The target was a HicA family toxin from a type II toxin-antitoxin system of Actinomycetes.

Target sequence: MNVEIRRIAAWARKNGWNVYDTRNGYTHFRDPRGNWVTYYPATPSRPRARMEQLLGELNKAGLRWPPASSSGRRSRRRRGD

Starting nanobody binder, numbered sequentially along the chain: QVKLEESGGGSVQAGGSLRLSCAASGHIDSNYLMGWFRQVPGKEREGVARINPHYGNTWYADSVRDRFTISQDNAKNTVYLQMNSLKLEDTAIYYCTLQIFDDDNPRSSYYVWGQGTQVTVSS

Structure prediction before any mutation:
Amino acid sequence: MNVEIRRIAAWARKNGWNVYDTRNGYTHFRDPRGNWVTYYPATPSRPRARMEQLLGELNKAGLRWPPASSSGRRSRRRRGD
Amino acid sequence: QVKLEESGGGSVQAGGSLRLSCAASGHIDSNYLMGWFRQVPGKEREGVARINPHYGNTWYADSVRDRFTISQDNAKNTVYLQMNSLKLEDTAIYYCTLQIFDDDNPRSSYYVWGQGTQVTVSS
Repeated sequence: MNVEIRRIAAWARKNGWNVYDTRNGYTHFRDPRGNWVTYYPATPSRPRARMEQLLGELNKAGLRWPPASSSGRRSRRRRGD
Repeated sequence: QVKLEESGGGSVQAGGSLRLSCAASGHIDSNYLMGWFRQVPGKEREGVARINPHYGNTWYADSVRDRFTISQDNAKNTVYLQMNSLKLEDTAIYYCTLQIFDDDNPRSSYYVWGQGTQVTVSS
């Protein structure tokens, strides 16, 4: 069990995502609407590369990891976006 | 076999409120979401609100955000949709849904639909 996956799952849930494990130990990530997005296997053969793939897929779907320190900056209304 | 029992629809003047209820019965061994879709005749169904009964997180369509609230009872078998500040465009058939995540085919899910309840908003 990858400790980082637990941290990512907790962050995802804090952001309204639906994260759960299946019986085979895979962790599945569904967005707030319930759409399946990606997964992380229980025992990846290339953990670092697989983690980067996971983070890329989550980012494409609107979940950034690690969290940006942007909570106070959101009150500036994203000036210039 | 899981069944959904809906109630709470009806007619109301614009600006009024209604509360929908949906009770799930039967055994669910899988992860799932509950919520509502709505459909105006001649248009596609649209998602309105969803709740994860296990974790409590919610989602709302932009058209209803800040006016509708989804919640659940303590037993987590019944969900409620509180609909405030109703508008003419909220007139639709509202379907309770249960989206069951398929552990054997994780990319897919299985939906159970309620019978639908009419909500009519008039001026």

All structures and binding effects described here were predicted, and none was measured.

The first variant changed binder Leu33 to Ser and Tyr55 to Trp. Leu33, in CDR1, had rested against target Asn18, while Tyr55, in CDR2, had packed against and hydrogen-bonded to target Arg13. Due to these changes, the predicted interaction was reinforced, and the variant became the current lead. Ser33 only grazed Asn18, and Trp55 kept the packing without the hydrogen bond. Binder Asn57 traded its bond to Asn18 for contacts with Arg13, including a backbone hydrogen bond. A broad indole may suit arginine's flat guanidinium group, although either change could have produced the gain.

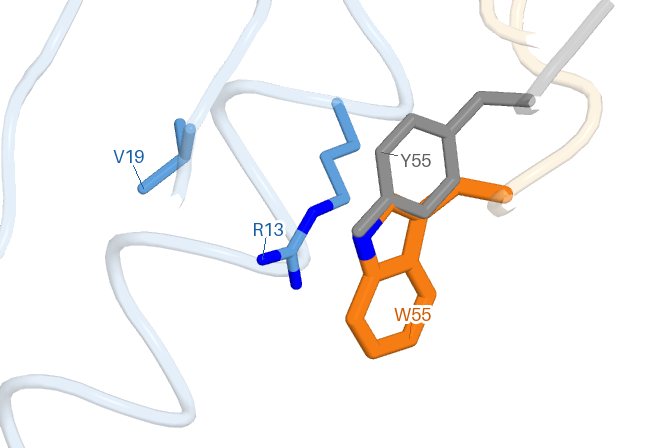
Binder Tyr55 to Trp, with the old side chain in gray, the new one in orange, and target Arg13 and Val19 in blue. Only one of the repeated predictions is pictured each time, with dashes for its possible hydrogen bonds; the discussion ignores those that don't recur across predictions.

The next variant returned binder Trp55 to Tyr and changed Asn105 to Gly in CDR3. Trp55 had lain against target Arg13, and Asn105 had made no lasting target contact. Predicted affinity went down. Tyr55 regained its hydrogen bond to Arg13, but binder Asp103 lost its packing against target Thr22 and its bond to the backbone of target Arg23. The smaller ring, or a loop made more flexible by glycine, may have outweighed the restored bond.

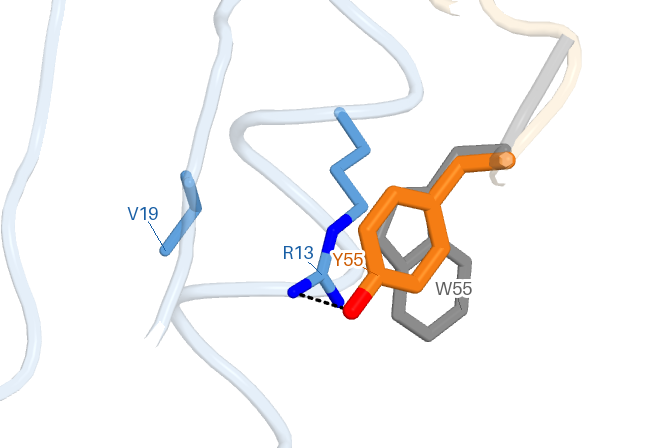
Binder Trp55 to Tyr, beside target Arg13 and Val19.

Binder Trp55 to Asp was paired with Phe101 to Trp. Trp55 had covered target Arg13, while Phe101, in CDR3, had sat among target Asn18, Tyr20 and Arg30. The resulting complex was predicted to be far looser than with the current lead. The binder could not be placed reliably, so its new contacts were unknown. Losing the ring at 55 or crowding the site at 101 could each have been responsible.

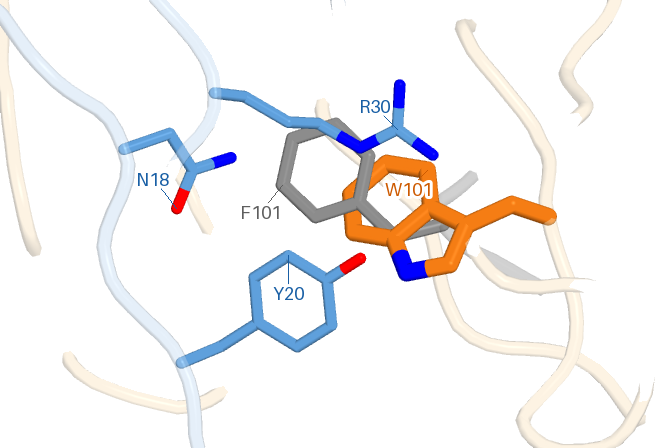
Binder Phe101 to Trp, among target Asn18, Tyr20 and Arg30.

Another variant changed binder Asp103 to Tyr and Arg107 to Pro, both in CDR3. Asp103 had packed against target Thr22 and Arg23, forming a salt bridge with Arg23 and a hydrogen bond to its backbone. Arg107 had leaned on target Trp36. With these changes, modelled binding weakened sharply, and no dependable bound structure emerged. Tyrosine cannot replace the negative charge and proline restricts the backbone, so either might have unseated the loop.

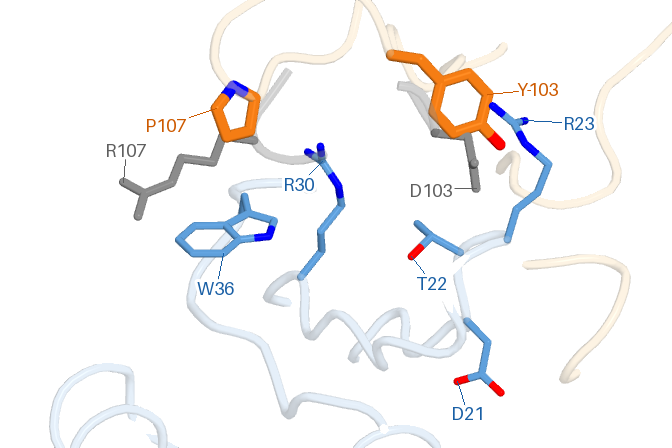
Binder Asp103 to Tyr and Arg107 to Pro, laid onto the earlier design's pose near target Thr22, Arg23, Arg30 and Trp36.

Binder Asp103 to Tyr was then combined with Trp55 to Tyr, altering the partner of target Thr22 and Arg23 and the partner of target Arg13. The binder bearing both fell far short of the current lead in the prediction. Tyr55 still lay against Arg13, but Tyr103 kept only packing against Arg23. New backbone hydrogen bonds from binder Pro106 to target Tyr20 and binder Arg107 to target Arg30 did not compensate. Tyr55 had earlier accompanied a smaller drop, which cast suspicion on the loss of Asp103.

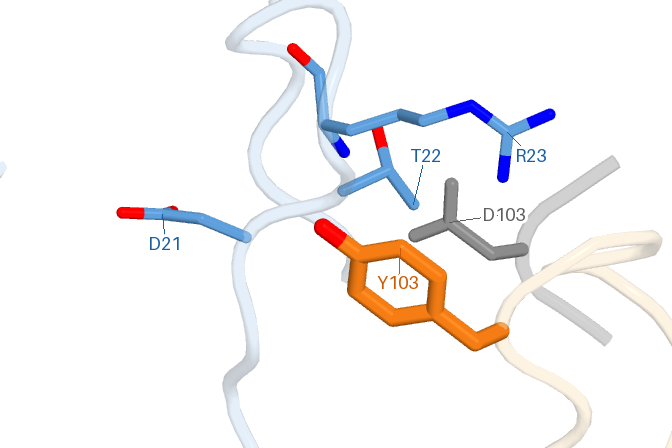
Binder Asp103 to Tyr, beside target Asp21, Thr22 and Arg23.

The following variant joined binder Asp103 to Tyr with Pro106 to His. Asp103 had held target Thr22 and Arg23, while Pro106 had nestled against target Thr22 and His28 and bonded through its backbone to target Arg30. Due to this pair, the computed interaction was severely undermined. No trustworthy pose was found. Beyond the missing charge, replacing proline may have removed a constraint that shaped CDR3.

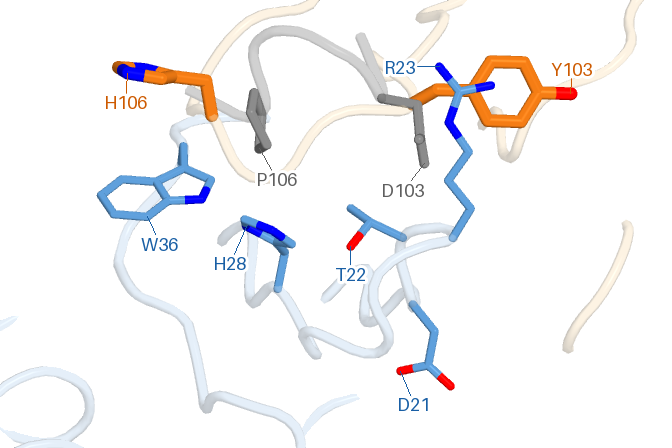
Binder Pro106 to His and Asp103 to Tyr, near target Thr22, Arg23, His28 and Trp36.

Next came binder Trp55 to Phe and Asp104 to Asn. Trp55 had packed against target Arg13, and Asp104, in CDR3, had formed its own salt bridge with target Arg23. Predicted affinity stayed about level, and the current lead was kept. Phe55 still met Arg13, while Asn104 hardly reached Arg23. Binder Arg50 and Trp59 stopped packing against target Arg33, and Trp59 picked up target Gly16. Unless opposing effects cancelled, a plain aromatic ring sufficed at 55 and the charge at 104 was dispensable.

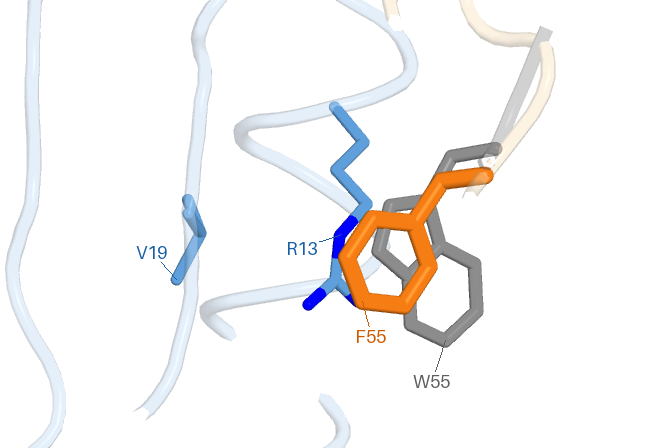
Binder Trp55 to Phe, beside target Arg13 and Val19.

Binder Ser33 to Thr was tried with Ser109 to Pro in CDR3. The serines had only brushed target Asn18 and Arg30, respectively. This complex was expected to be much looser than with the current lead. Both new residues remained marginal, and binder Pro106 gained a backbone hydrogen bond to target Tyr20, so the contacts did not explain the drop. Backbone strain from proline was one possibility.

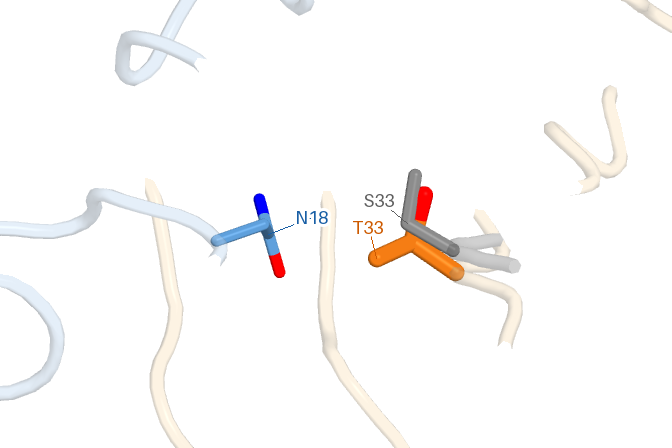
Binder Ser33 to Thr, beside target Asn18.

A further variant changed binder Asn31 to Asp in CDR1 and Thr58 to Ile in CDR2. Asn31 had packed against target Tyr20 and hydrogen-bonded to the backbone of target Asp21, whereas Thr58 had scarcely met target Gly16. With these changes, predicted binding weakened greatly. Asp31 lost the bond and only grazed Tyr20, Ile58 stayed peripheral, and binder Asn57 lost its bond to the backbone of target Arg13. Aspartate lacks the amide's hydrogen-bond donor and may also have been repelled by Asp21.

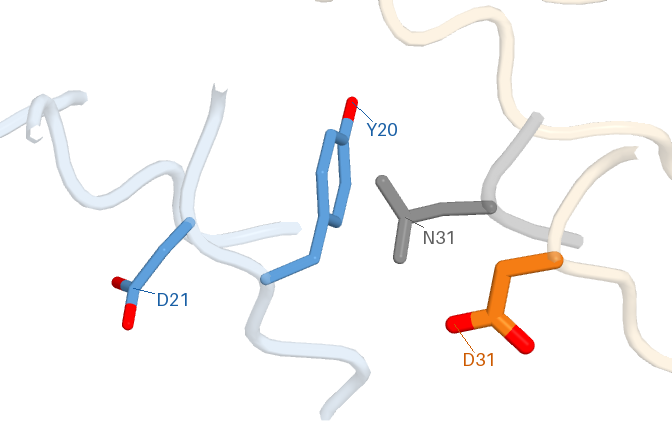
Binder Asn31 to Asp, beside target Tyr20 and Asp21.

Binder Ser108 to Asn and Ser109 to Asp followed. The backbone of Ser108 had bonded to target Arg30, which Ser109 had touched lightly. The binder bearing them was predicted to perform much like the current lead and was not carried forward. Both new residues skimmed Arg30, and Asp109 also skimmed target Gly34. Binder Pro106 gained packing against target Trp36, while binder Asp103 lost its packing and backbone hydrogen bond with target Arg23. The new packing, or a negative charge near Arg30, may have offset the losses.

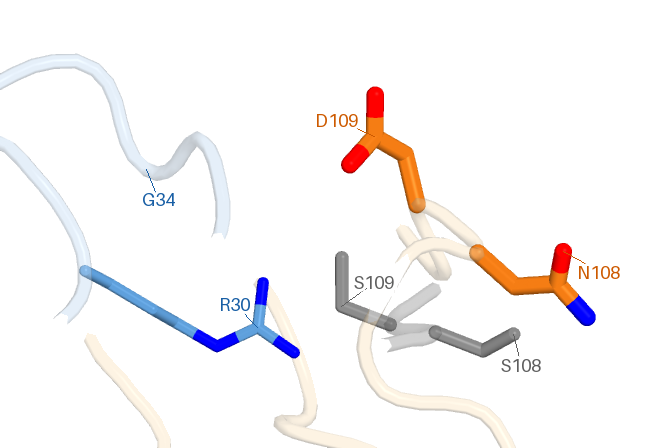
Binder Ser109 to Asp and Ser108 to Asn, near target Arg30 and Gly34.

The next changes were binder Phe101 to Tyr and Ser109 to Leu. Phe101 had packed against target Asn18, Tyr20 and Arg30, with Ser109 at the fringe of Arg30. Due to these changes, the modelled interaction was badly undermined. Tyr101 kept the packing and added a hydrogen bond to Asn18, Leu109 settled against Arg30, and new hydrogen bonds appeared elsewhere. However, binder Arg50 and Trp59 lost their packing against target Arg33, and binder Gln99 lost its bond to target Gly34. Accommodating the larger side chains may have shifted the binder unfavorably.

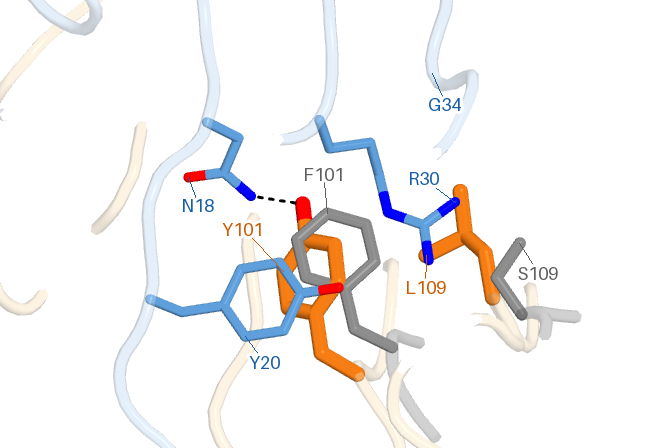
Binder Phe101 to Tyr and Ser109 to Leu, with target Asn18, Tyr20, Arg30 and Gly34.

Binder Gln99 to Asp came with Ser108 to Lys, both in CDR3. Gln99 had hydrogen-bonded to the backbone of target Gly34, and Ser108 through its own backbone to target Arg30. The complex was computed to be far looser than with the current lead, and its arrangement was uncertain. Aspartate is shorter than glutamine and cannot donate the same bond, while lysine may have been repelled by Arg30.

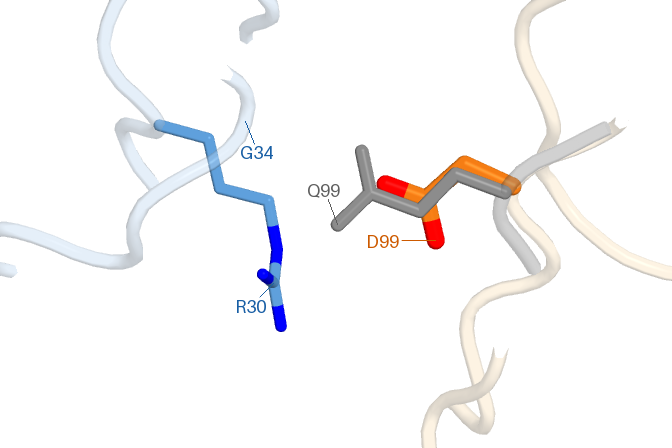
Binder Gln99 to Asp, laid onto the earlier design's pose near target Arg30 and Gly34.

Another variant changed binder Thr58 to Ser and Arg107 to Ile. Thr58 had grazed target Gly16, and Arg107 had lain against target Trp36. With this pair, predicted binding weakened. Ser58 remained marginal, while Ile107 still met Trp36 and added a backbone hydrogen bond to target Arg30. The contacts offered no clear cause, though a long, cationic arginine may suit an indole face better than a branched hydrocarbon does.

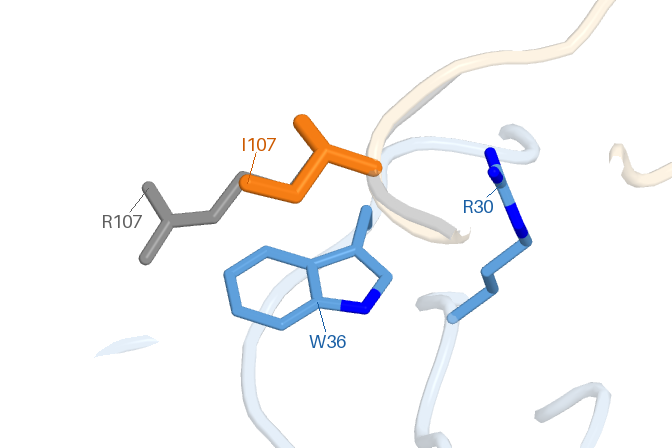
Binder Arg107 to Ile, near target Arg30 and Trp36.

Binder Asp103 to Asn was then paired with Arg107 to Trp. Asp103 had engaged target Thr22 and Arg23, and Arg107 had engaged target Trp36. In the prediction, the binder bearing these changes underperformed the current lead by a wide margin. Trp107 still packed against Trp36, but Asn103 lost Arg23 and merely brushed Thr22. Asparagine is close to aspartate in shape, which suggested that charge mattered at 103, although Trp107 may have shared the blame.

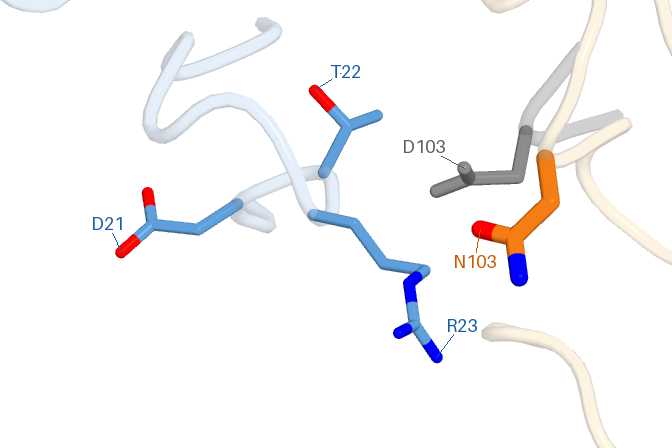
Binder Asp103 to Asn, beside target Asp21, Thr22 and Arg23.

The next variant changed binder Trp59 to Phe in CDR2 and Ser108 to Glu. Trp59 had rested on target Pro32 and Arg33, and the Ser108 backbone had bonded to target Arg30. Due to these changes, the predicted interaction was reinforced, and this variant became the current lead. Phe59 packed against target Gly16 and Pro32, and Glu108 preserved the backbone bond. The smaller ring may have fitted better between the target's loops. Glutamate may also have complemented the arginine-rich surface, though it showed no salt bridge and neither change was tried alone.

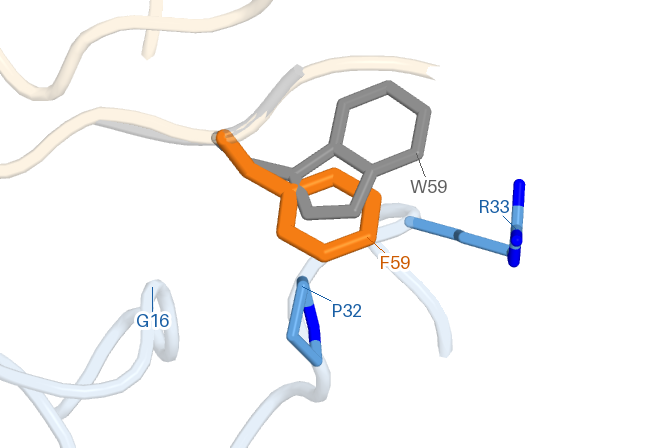
Binder Trp59 to Phe, among target Gly16, Pro32 and Arg33.

On this background, binder Phe101 to Tyr was combined with Pro106 to Ala. Phe101 had touched target Asn18, Tyr20 and Arg30, while Pro106 had touched target Thr22 and His28 and bonded to Arg30. Predicted affinity dropped steeply. Tyr101 retained the same packing partners. Ala106 kept His28 and made backbone hydrogen bonds to Tyr20 and Arg30, but lost Thr22. Losing proline's rigidity may have hurt, as may the added hydroxyl, since both variants with Tyr101 fared poorly.

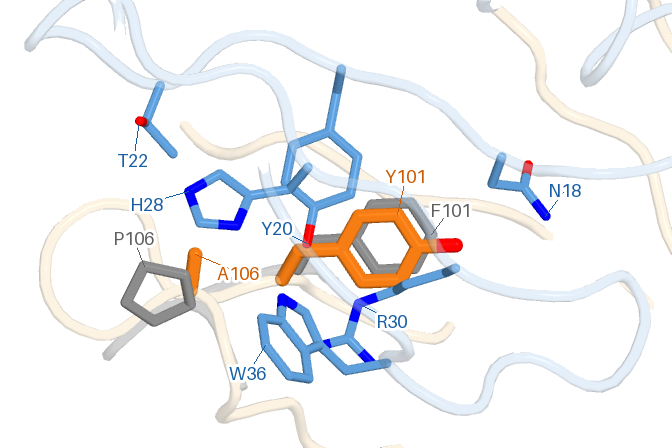
Binder Pro106 to Ala and Phe101 to Tyr, with target Asn18, Tyr20, Thr22, His28 and Arg30.

Binder Asp103 to Tyr was also tried with Arg107 to Val, replacing the partner of target Thr22 and Arg23 and the partner of target Trp36. The complex was predicted to be far looser than with the current lead. No reliable placement was obtained, but the result matched the large drop in every other variant lacking Asp103, again implicating its salt bridge without isolating it.

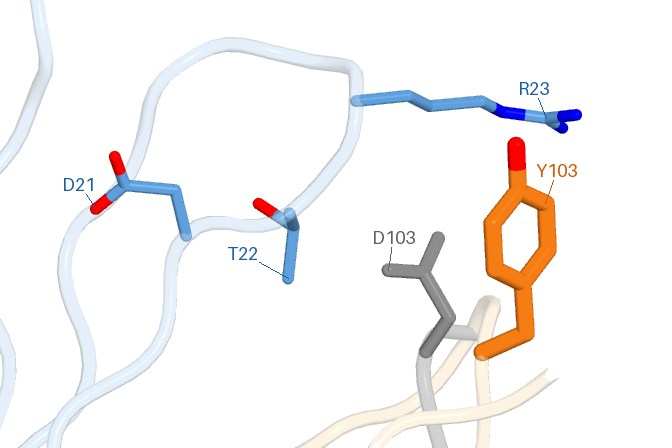
Binder Asp103 to Tyr, with target Asp21, Thr22 and Arg23.

The best design overall carried Leu33 to Ser, Tyr55 to Trp, Trp59 to Phe and Ser108 to Glu. It was predicted to bind far better than the starting nanobody, and its interface was modelled with confidence.

Final sequence: QVKLEESGGGSVQAGGSLRLSCAASGHIDSNYSMGWFRQVPGKEREGVARINPHWGNTFYADSVRDRFTISQDNAKNTVYLQMNSLKLEDTAIYYCTLQIFDDDNPRESYYVWGQGTQVTVSS

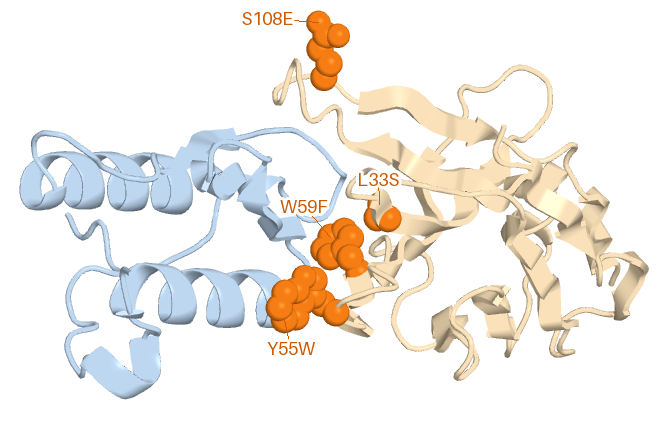
The whole final complex, with the target in pale blue, the binder in pale orange and the side chains that differ from the start as orange spheres.

Because changes came in pairs, the preferences of single positions remained inferences. The predictions favored a largely preserved CDR3, with a carboxylate at binder position 103 for target Arg23, phenylalanine at 101 among target Asn18, Tyr20 and Arg30, proline at 106 against target Thr22 and His28, and arginine at 107 against target Trp36. They also favored neutral amides at binder positions 31 and 99, bonding to the backbones of target Asp21 and Gly34. Gains came with a large aromatic ring at binder position 55, facing target Arg13, alongside a small serine at 33, and with phenylalanine at 59, facing target Gly16 and Pro32, alongside glutamate at 108. The charge of binder Asp104 appeared optional.

In the binder, the predictions argued against removing Asp103, Pro106 or Arg107, enlarging Phe101, and placing lysine at 108 or proline or leucine at 109. Despite the target's many arginines, they favored negative charge only in particular places: it suited binder positions 103 and 108, whereas aspartate at 31, 55 or 99 accompanied large predicted losses.